An antibody binding this site on ferrous iron transport protein A from Sedimentisphaera must cover exposed hydrophobic side chains while accommodating the charged groups and polar backbone beside them. Every structure and binding effect here is inferred by computation, not observed.

Target: MKLTEVPAGKICTIKSISAEDRYLKRFVEMGLRAGACVKVLRFAPLGDPIEVKLGNAFISIRCENAGNIEVDLADISN

Starting antibody Fv: VH: EVQLVESGGGLVQPGGSLRLSCAASGFTFSEASMVWVRQAPGKGLEWVAFIWDDGSEKYYADTMKGRFTISRDNSKNTLYLQMNSLRAEDTAVYYCTRIDSEQTTFGVWGQGTLVTVSS VL: DIQMTQSPSSLSASVGDRVTITCSASSSIYTVYWYQQKPGKSPKPWIYRTSYLESGVPSRFSGSGSGTDFTLTISSLQPEDFATYYCQHSTYDSVTFGQGTKVEIK

Modelled complex:
Amino acid sequence: MKLTEVPAGKICTIKSISAEDRYLKRFVEMGLRAGACVKVLRFAPLGDPIEVKLGNAFISIRCENAGNIEVDLADISN
Amino acid sequence: EVQLVESGGGLVQPGGSLRLSCAASGFTFSEASMVWVRQAPGKGLEWVAFIWDDGSEKYYADTMKGRFTISRDNSKNTLYLQMNSLRAEDTAVYYCTRIDSEQTTFGVWGQGTLVTVSS
Amino acid sequence: DIQMTQSPSSLSASVGDRVTITCSASSSIYTVYWYQQKPGKSPKPWIYRTSYLESGVPSRFSGSGSGTDFTLTISSLQPEDFATYYCQHSTYDSVTFGQGTKVEIK
Repeated sequence: MKLTEVPAGKICTIKSISAEDRYLKRFVEMGLRAGACVKVLRFAPLGDPIEVKLGNAFISIRCENAGNIEVDLADISN
Repeated sequence: EVQLVESGGGLVQPGGSLRLSCAASGFTFSEASMVWVRQAPGKGLEWVAFIWDDGSEKYYADTMKGRFTISRDNSKNTLYLQMNSLRAEDTAVYYCTRIDSEQTTFGVWGQGTLVTVSS
Repeated sequence: DIQMTQSPSSLSASVGDRVTITCSASSSIYTVYWYQQKPGKSPKPWIYRTSYLESGVPSRFSGSGSGTDFTLTISSLQPEDFATYYCQHSTYDSVTFGQGTKVEIK
């Protein structure tokens, strides 16, 4: 599923990231890569961008870029 | 009980102005982003305007830019839509709606207020 | 500027039928929302983020899709499902609705 489809409060694991998305490459140094855990914290009011927690970092990702991130949902809720 | 109640609709001549109000109750209005959506009789839904919870950002559909102004008074729990230079195609039921902060849906809707623009 | 086109614009089906409503975007989008509106009533949120049902929405409803094509499916149509359904997409600064699909029960 795409990161844009993950509800707030859920944790997911990155499966793959489109190699063609140059904006997302800036976050690779922060650990945004396959196998990383991300928690979706909240959405801006119209659902774009998405704020996520990646390790100790809080980053906002526009949905046009987050739609290039494939994830698997963890079984964590709350 | 969460409620949104629109008012201020009515009959107005082309070129006229009208201010709609939306009274909010049953929730913390100052923490909610708000939207105006309209529906012409027998037609579909059309977005009008959006305002952040603190009023810091406002966005409009292209056809409303320059004519309509969204605003809010958080001390009165009220959302406003100022409509100027009204045209026949602005005839519609106008809904205010609250954005759900987690789902980002238009989660709560008022009953709407009818605006009729006619000579 | 993304256009959202719903198909069909209207349909009639029998109780128990499987019904599929399609929402097509003019270019790739990342998610859609669905709303149900009954005659004379305000819209209600129905499905959010493509596939998640709102609280109280019967499990016979489902949503799916990606890219340009999204669907709302009713697995076994019931009399209370008579309504108009709207898809909706937002960016950070704009909102677009589809034109609606009216579902009538024979």

Numbering is sequential along each chain, with no antibody scheme. Binder residues are labelled heavy or light, and all others are the target's. Initially, both chains surround the F43–D48 stretch, and the light chain also reaches T4, E5, P7 and R62–E64.

## Step 1: Heavy 101, light 92

Given heavy S101A + light Y92H, the model expects essentially unaltered binding. In CDR-L3, histidine rests against D48 and R62 as tyrosine does, though the backbone hydrogen bond to D48 disappears. The heavy mutation removes only a faint contact with F43. The starting sequence remains the working design.

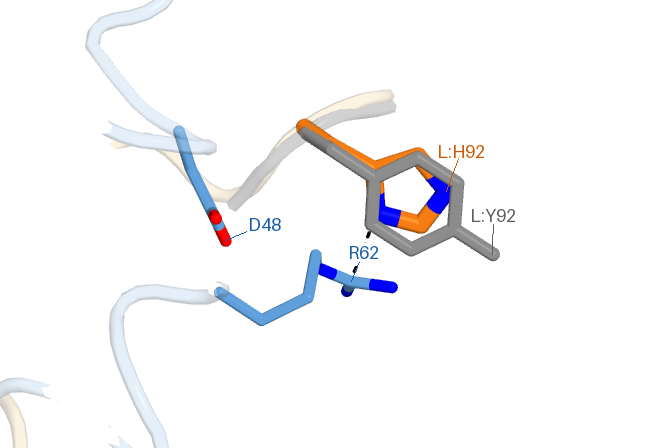
Light Y92H beside D48 and R62, with the old side chain gray, the new one orange and target residues blue. These views use one predicted model apiece and draw its polar contacts as dashes; the text goes by what most predictions agree on, which may be fewer bonds.

## Step 2: Light 30 and 91

Introducing light Y30K + T91S sharply lowers predicted affinity. In CDR-L1, light Y30 lies against T4, C63 and E64, and its backbone hydrogen-bonds to T4, whereas light T91 only grazes the target. The mutant cannot be placed reliably, so the cause is uncertain. Neither mutation is kept.

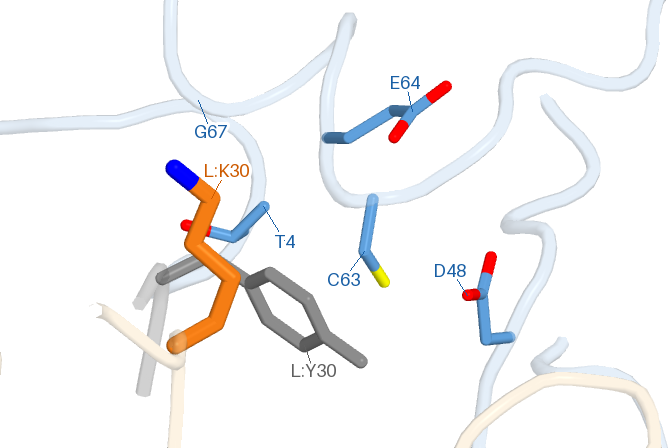
Light Y30K near T4, C63 and E64.

## Step 3: Light 49 and 91

For light R49V + T91V, the prediction is reduced binding. Arginine reaches from CDR-L2 to F43, but the shorter valine finds no steady partner. Light 91 stays peripheral, making lost reach the likelier explanation. The pair is dropped.

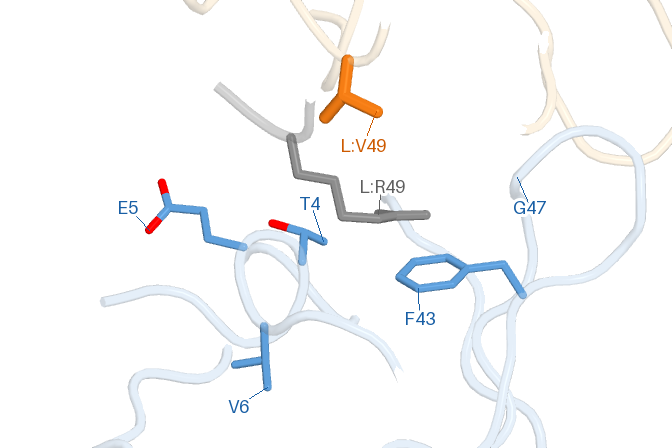
Light R49V near E5, F43 and G47.

## Step 4: Heavy 99, light 30

With heavy I99V + light Y30R, the model expects greatly diminished binding. One mutation shortens a side chain touching P45, and the other again replaces the CDR-L1 ring with a flexible cation. No trustworthy binding geometry emerges to separate their effects, and both are discarded.

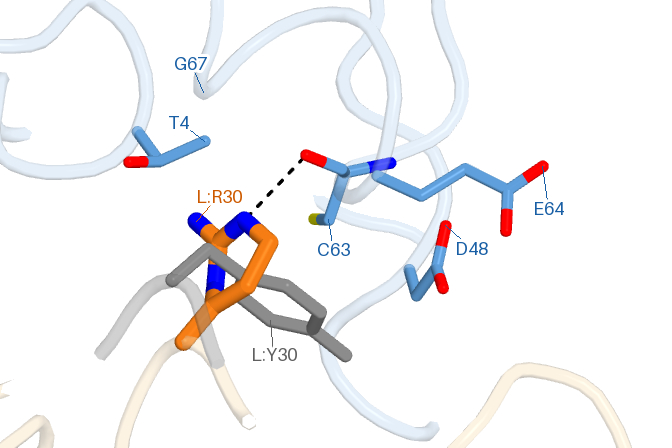
Light Y30R near T4, C63 and E64.

## Step 5: Heavy 52 and 106

Introducing heavy W52R + F106H lowers predicted affinity. The tryptophan lies on P45, a favorable pairing of aromatic ring and proline, while the phenylalanine brushes L46. More polar replacements may suit this hydrophobic patch poorly, but the mutant's placement is too uncertain to tell. The working design stands.

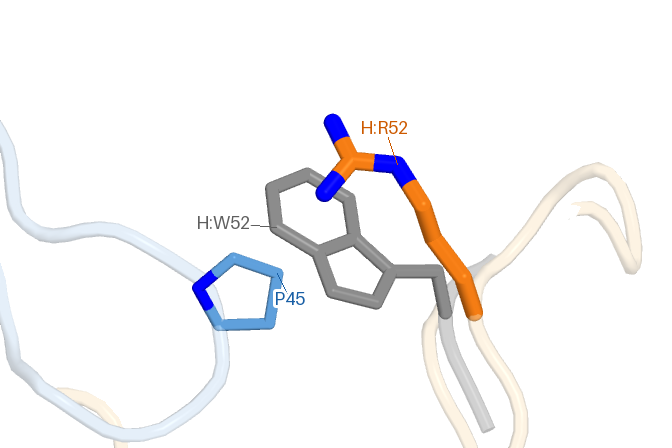
Heavy W52R beside P45.

## Step 6: Light 52 and 90

For light Y52W + S90T, the prediction is greatly enhanced binding. Tryptophan retains the contact with P7 and the hydrogen bond to the E5 backbone, and its larger ring also reaches L73. Light 90 goes from simply touching L46 to hydrogen-bonding its backbone.

Nearby, light Y48 now meets P7, and light R49 and T50 meet E5, suggesting a closer fit overall. Either mutation could contribute, and both enter the working design.

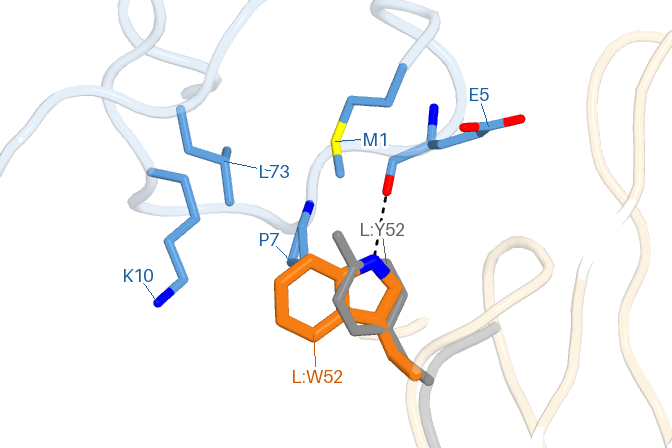
Light Y52W among E5, P7 and L73.

## Step 7: Light 31 and 50

Given light T31V + T50V, the model expects improved binding. Each swaps a hydroxyl for a methyl, which may make burial easier. Light 31 goes from skimming T4 and E5 to resting on C63, while light 50 stays against E5.

Hydrogen bonds form from light R49 to the G47 backbone and from heavy Q103 to the A8 backbone. Light Y30 gains G67 but loses its bond to T4. Both valines are carried forward.

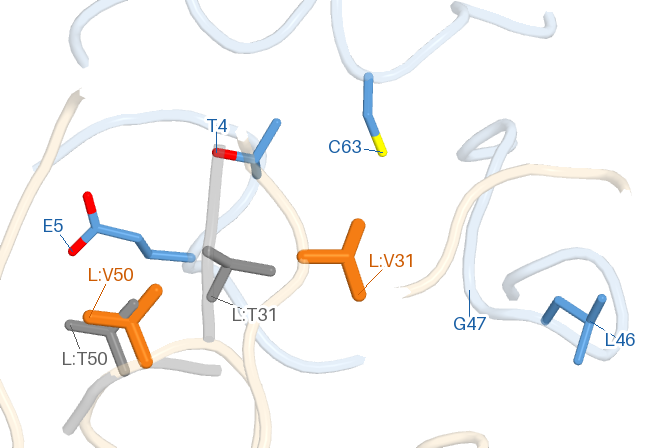
Light T31V + T50V near T4, E5 and C63.

## Step 8: Heavy 50 and 103, light 51

Introducing heavy F50V + Q103D + light S51R raises predicted affinity. Light 51, previously without a steady partner, forms a salt bridge with E5. Heavy 50 releases P45 but keeps L46, which heavy W52 now also touches, and light W52 gains M1. Heavy 103 loses its contacts with P7 and A8. With gains and losses mixed, no single mutation earns the credit, and all three join the working design.

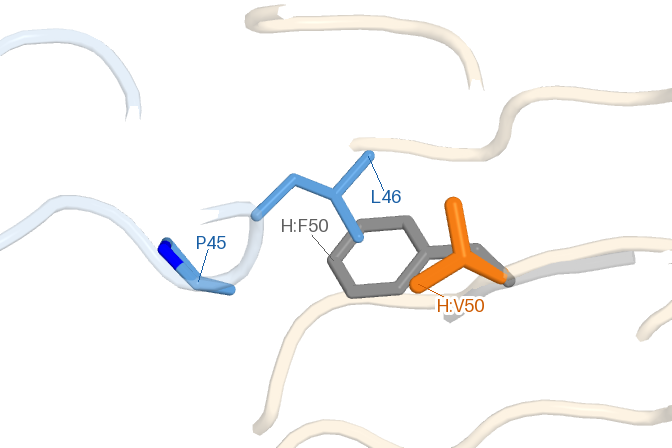
Heavy F50V beside P45 and L46.

## Step 9: Light 51 and 94

For light R51T + S94D, the prediction is little change in binding. The E5 salt bridge disappears, as does the contact between light W52 and M1, while light 94 still only grazes L46. That bridge therefore seems dispensable, perhaps because water competes for exposed charges. Neither mutation is adopted.

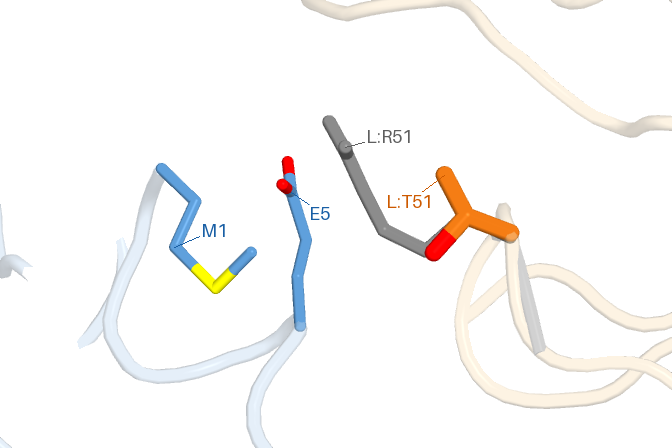
Light R51T near M1 and E5.

## Step 10: Light 30, 33 and 92

With light Y30P + Y33D + Y92N, the model expects similar binding. Proline keeps T4 and C63 and restores the backbone bond to T4, but gives up E64 and G67. Light V31 loses C63, and light 33 sheds its marginal contacts. Asparagine preserves the contacts of light 92 and adds a hydrogen bond to R62. These changes may offset one another, and the working design stays.

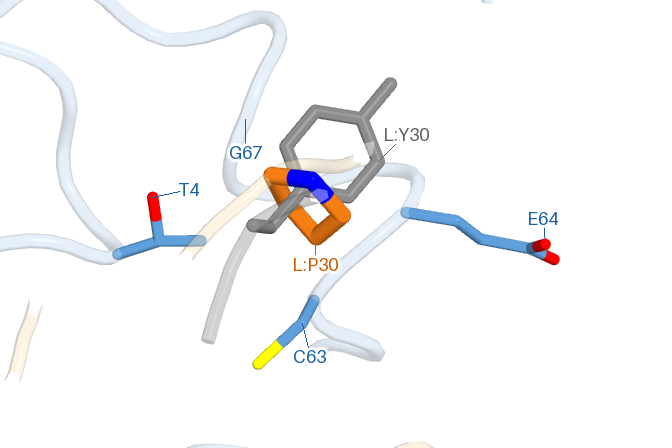
Light Y30P near T4, C63, E64 and G67.

## Step 11: Heavy 33, light 92

Introducing heavy S33P + light Y92S roughly maintains predicted affinity. In CDR-H1, proline touches P45 just as serine does. At light 92, serine loses the backbone bond to D48 and only skims D48 and R62, so a ring appears optional there. The pair is set aside.

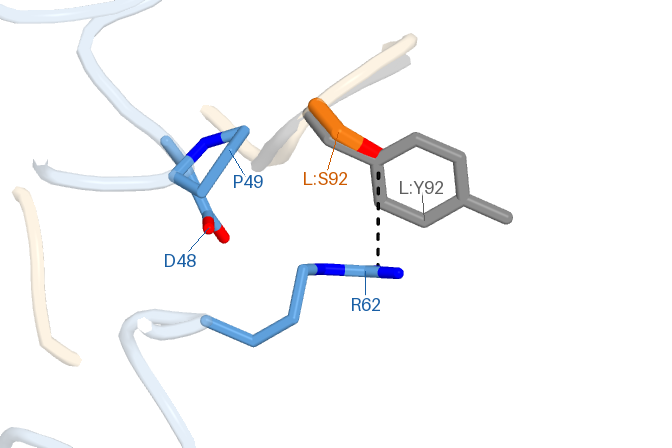
Light Y92S near D48 and R62.

## Step 12: Light 30 and 91

For light Y30L + T91D, the prediction is about the same binding. Leucine retains T4 and G67 and trades C63 and E64 for K2, suggesting that nonaromatic hydrocarbon can serve here. The aspartate sits near the like-charged D48 without an evident net penalty. Neither is carried forward.

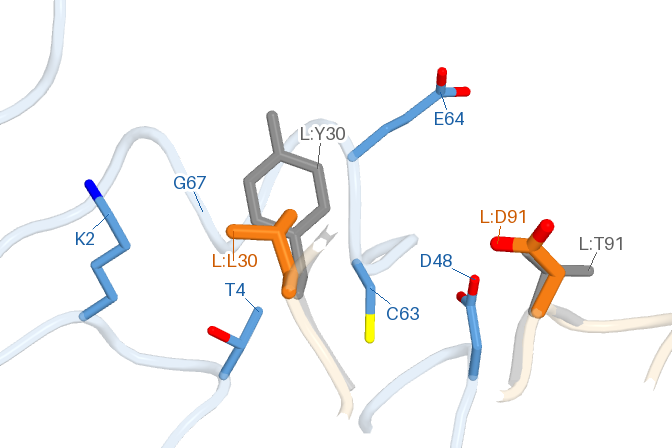
Light Y30L + T91D near K2, T4, D48 and G67.

## Step 13: Light 33, 50 and 93

Given light Y33F + V50I + D93E, the model expects essentially unaltered binding. Isoleucine lies against E5 as valine does, light 33 loses only faint contacts with L46 and G47, and light 93 remains at the fringe of L46. These conservative mutations are not retained.

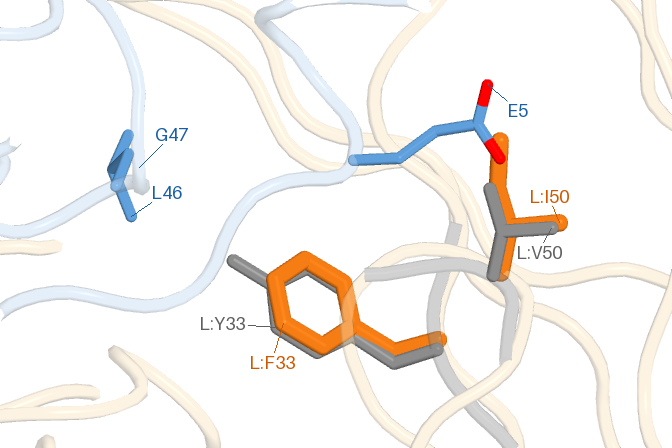
Light V50I + Y33F near E5, L46 and G47.

## Step 14: Heavy 104, light 49

Introducing heavy T104G + light R49T sharply lowers predicted affinity. In CDR-H3, glycine gives up the threonine's contacts with F43, P45 and G47. Light 49 keeps E5 but loses F43 and its hydrogen bonds to the T4 and G47 backbones. Both mutations uncover the same loop, plausibly compounding the cost, and both are dropped.

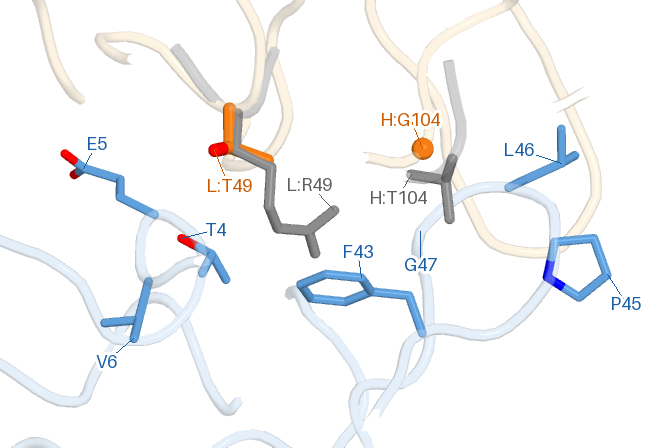
Light R49T + heavy T104G near T4, F43, P45 and G47.

## Step 15: Light 49, 52 and 93

For light R49M + W52M + D93I, the prediction is greatly reduced binding. At light 49, methionine touches E5, P7 and F43 but cannot donate arginine's hydrogen bonds. At light 52, it keeps only P7, losing M1, L73 and the bond to E5. Heavy T104 also loses P45, light Y30 regains its bond to T4, and light 93 stays peripheral. Hydrophobicity alone seems a poor substitute for the two CDR-L2 donors, and the working design stands.

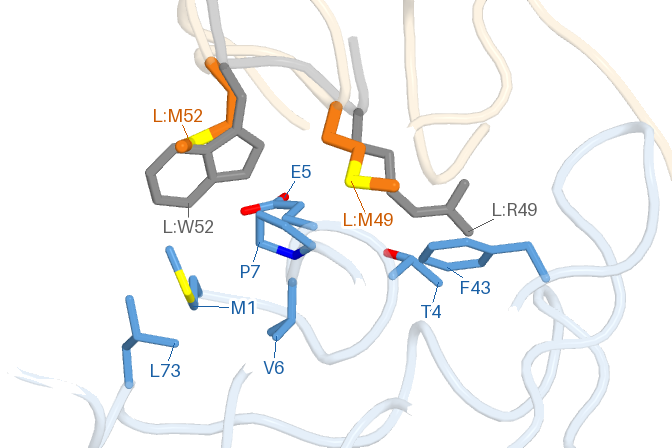
Light R49M + W52M near E5, P7, F43 and L73.

## Step 16: Light 30, 92 and 94

With light Y30G + Y92E + S94P, the model expects greatly diminished binding. Glycine makes a backbone bond to T4 but loses all the tyrosine's packing. Glutamate disengages from D48 and R62, possibly repelled by D48. Light 94 still just brushes L46, and a new contact between light R51 and M1 does not compensate. None is kept.

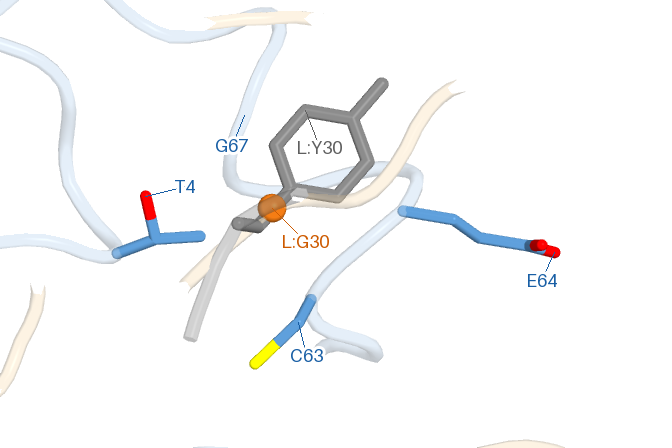
Light Y30G near T4, C63, E64 and G67.

## The resulting design

The best design is that of step 8, combining heavy F50V + Q103D with light T31V + T50V + S51R + Y52W + S90T. It is predicted to bind far better than the start, with a confidently modelled interface.

Final sequence: VH: EVQLVESGGGLVQPGGSLRLSCAASGFTFSEASMVWVRQAPGKGLEWVAVIWDDGSEKYYADTMKGRFTISRDNSKNTLYLQMNSLRAEDTAVYYCTRIDSEDTTFGVWGQGTLVTVSS VL: DIQMTQSPSSLSASVGDRVTITCSASSSIYVVYWYQQKPGKSPKPWIYRVRWLESGVPSRFSGSGSGTDFTLTISSLQPEDFATYYCQHTTYDSVTFGQGTKVEIK

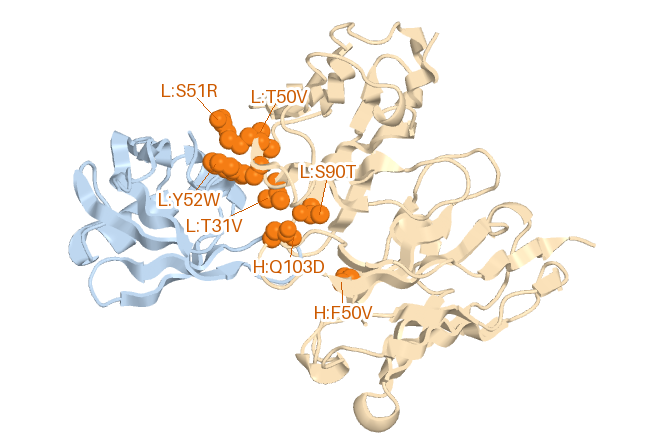
The whole final complex, with the target pale blue, the binder pale orange and side chains that differ from the start as orange spheres.

## What this target wants

The predictions favor hydrophobic cover combined with hydrogen bonds to the target's backbone, though grouped mutations make individual assignments tentative. Around F43–G47, they favor heavy W52 and I99 on P45, heavy T104 across the loop, and light T90 bonding to L46. Light 49 appears to need a long donor, with arginine linking T4 and G47. Light 52 suits a broad aromatic donor, with tryptophan covering M1, P7 and L73 while bonding to E5.

Small hydrophobic side chains suit light 31 and 50. Light 30 accepts tyrosine, leucine or proline, and light 92 accepts tyrosine, histidine, asparagine or serine. The salt bridge from light 51 appears optional.

The predictions argue against replacing light R49 or either interface tryptophan with the residues tried, or stripping heavy 104 to glycine. Lysine, arginine or glycine at light 30 and glutamate at light 92 also warrant caution, since they occur only in designs predicted to bind much more weakly.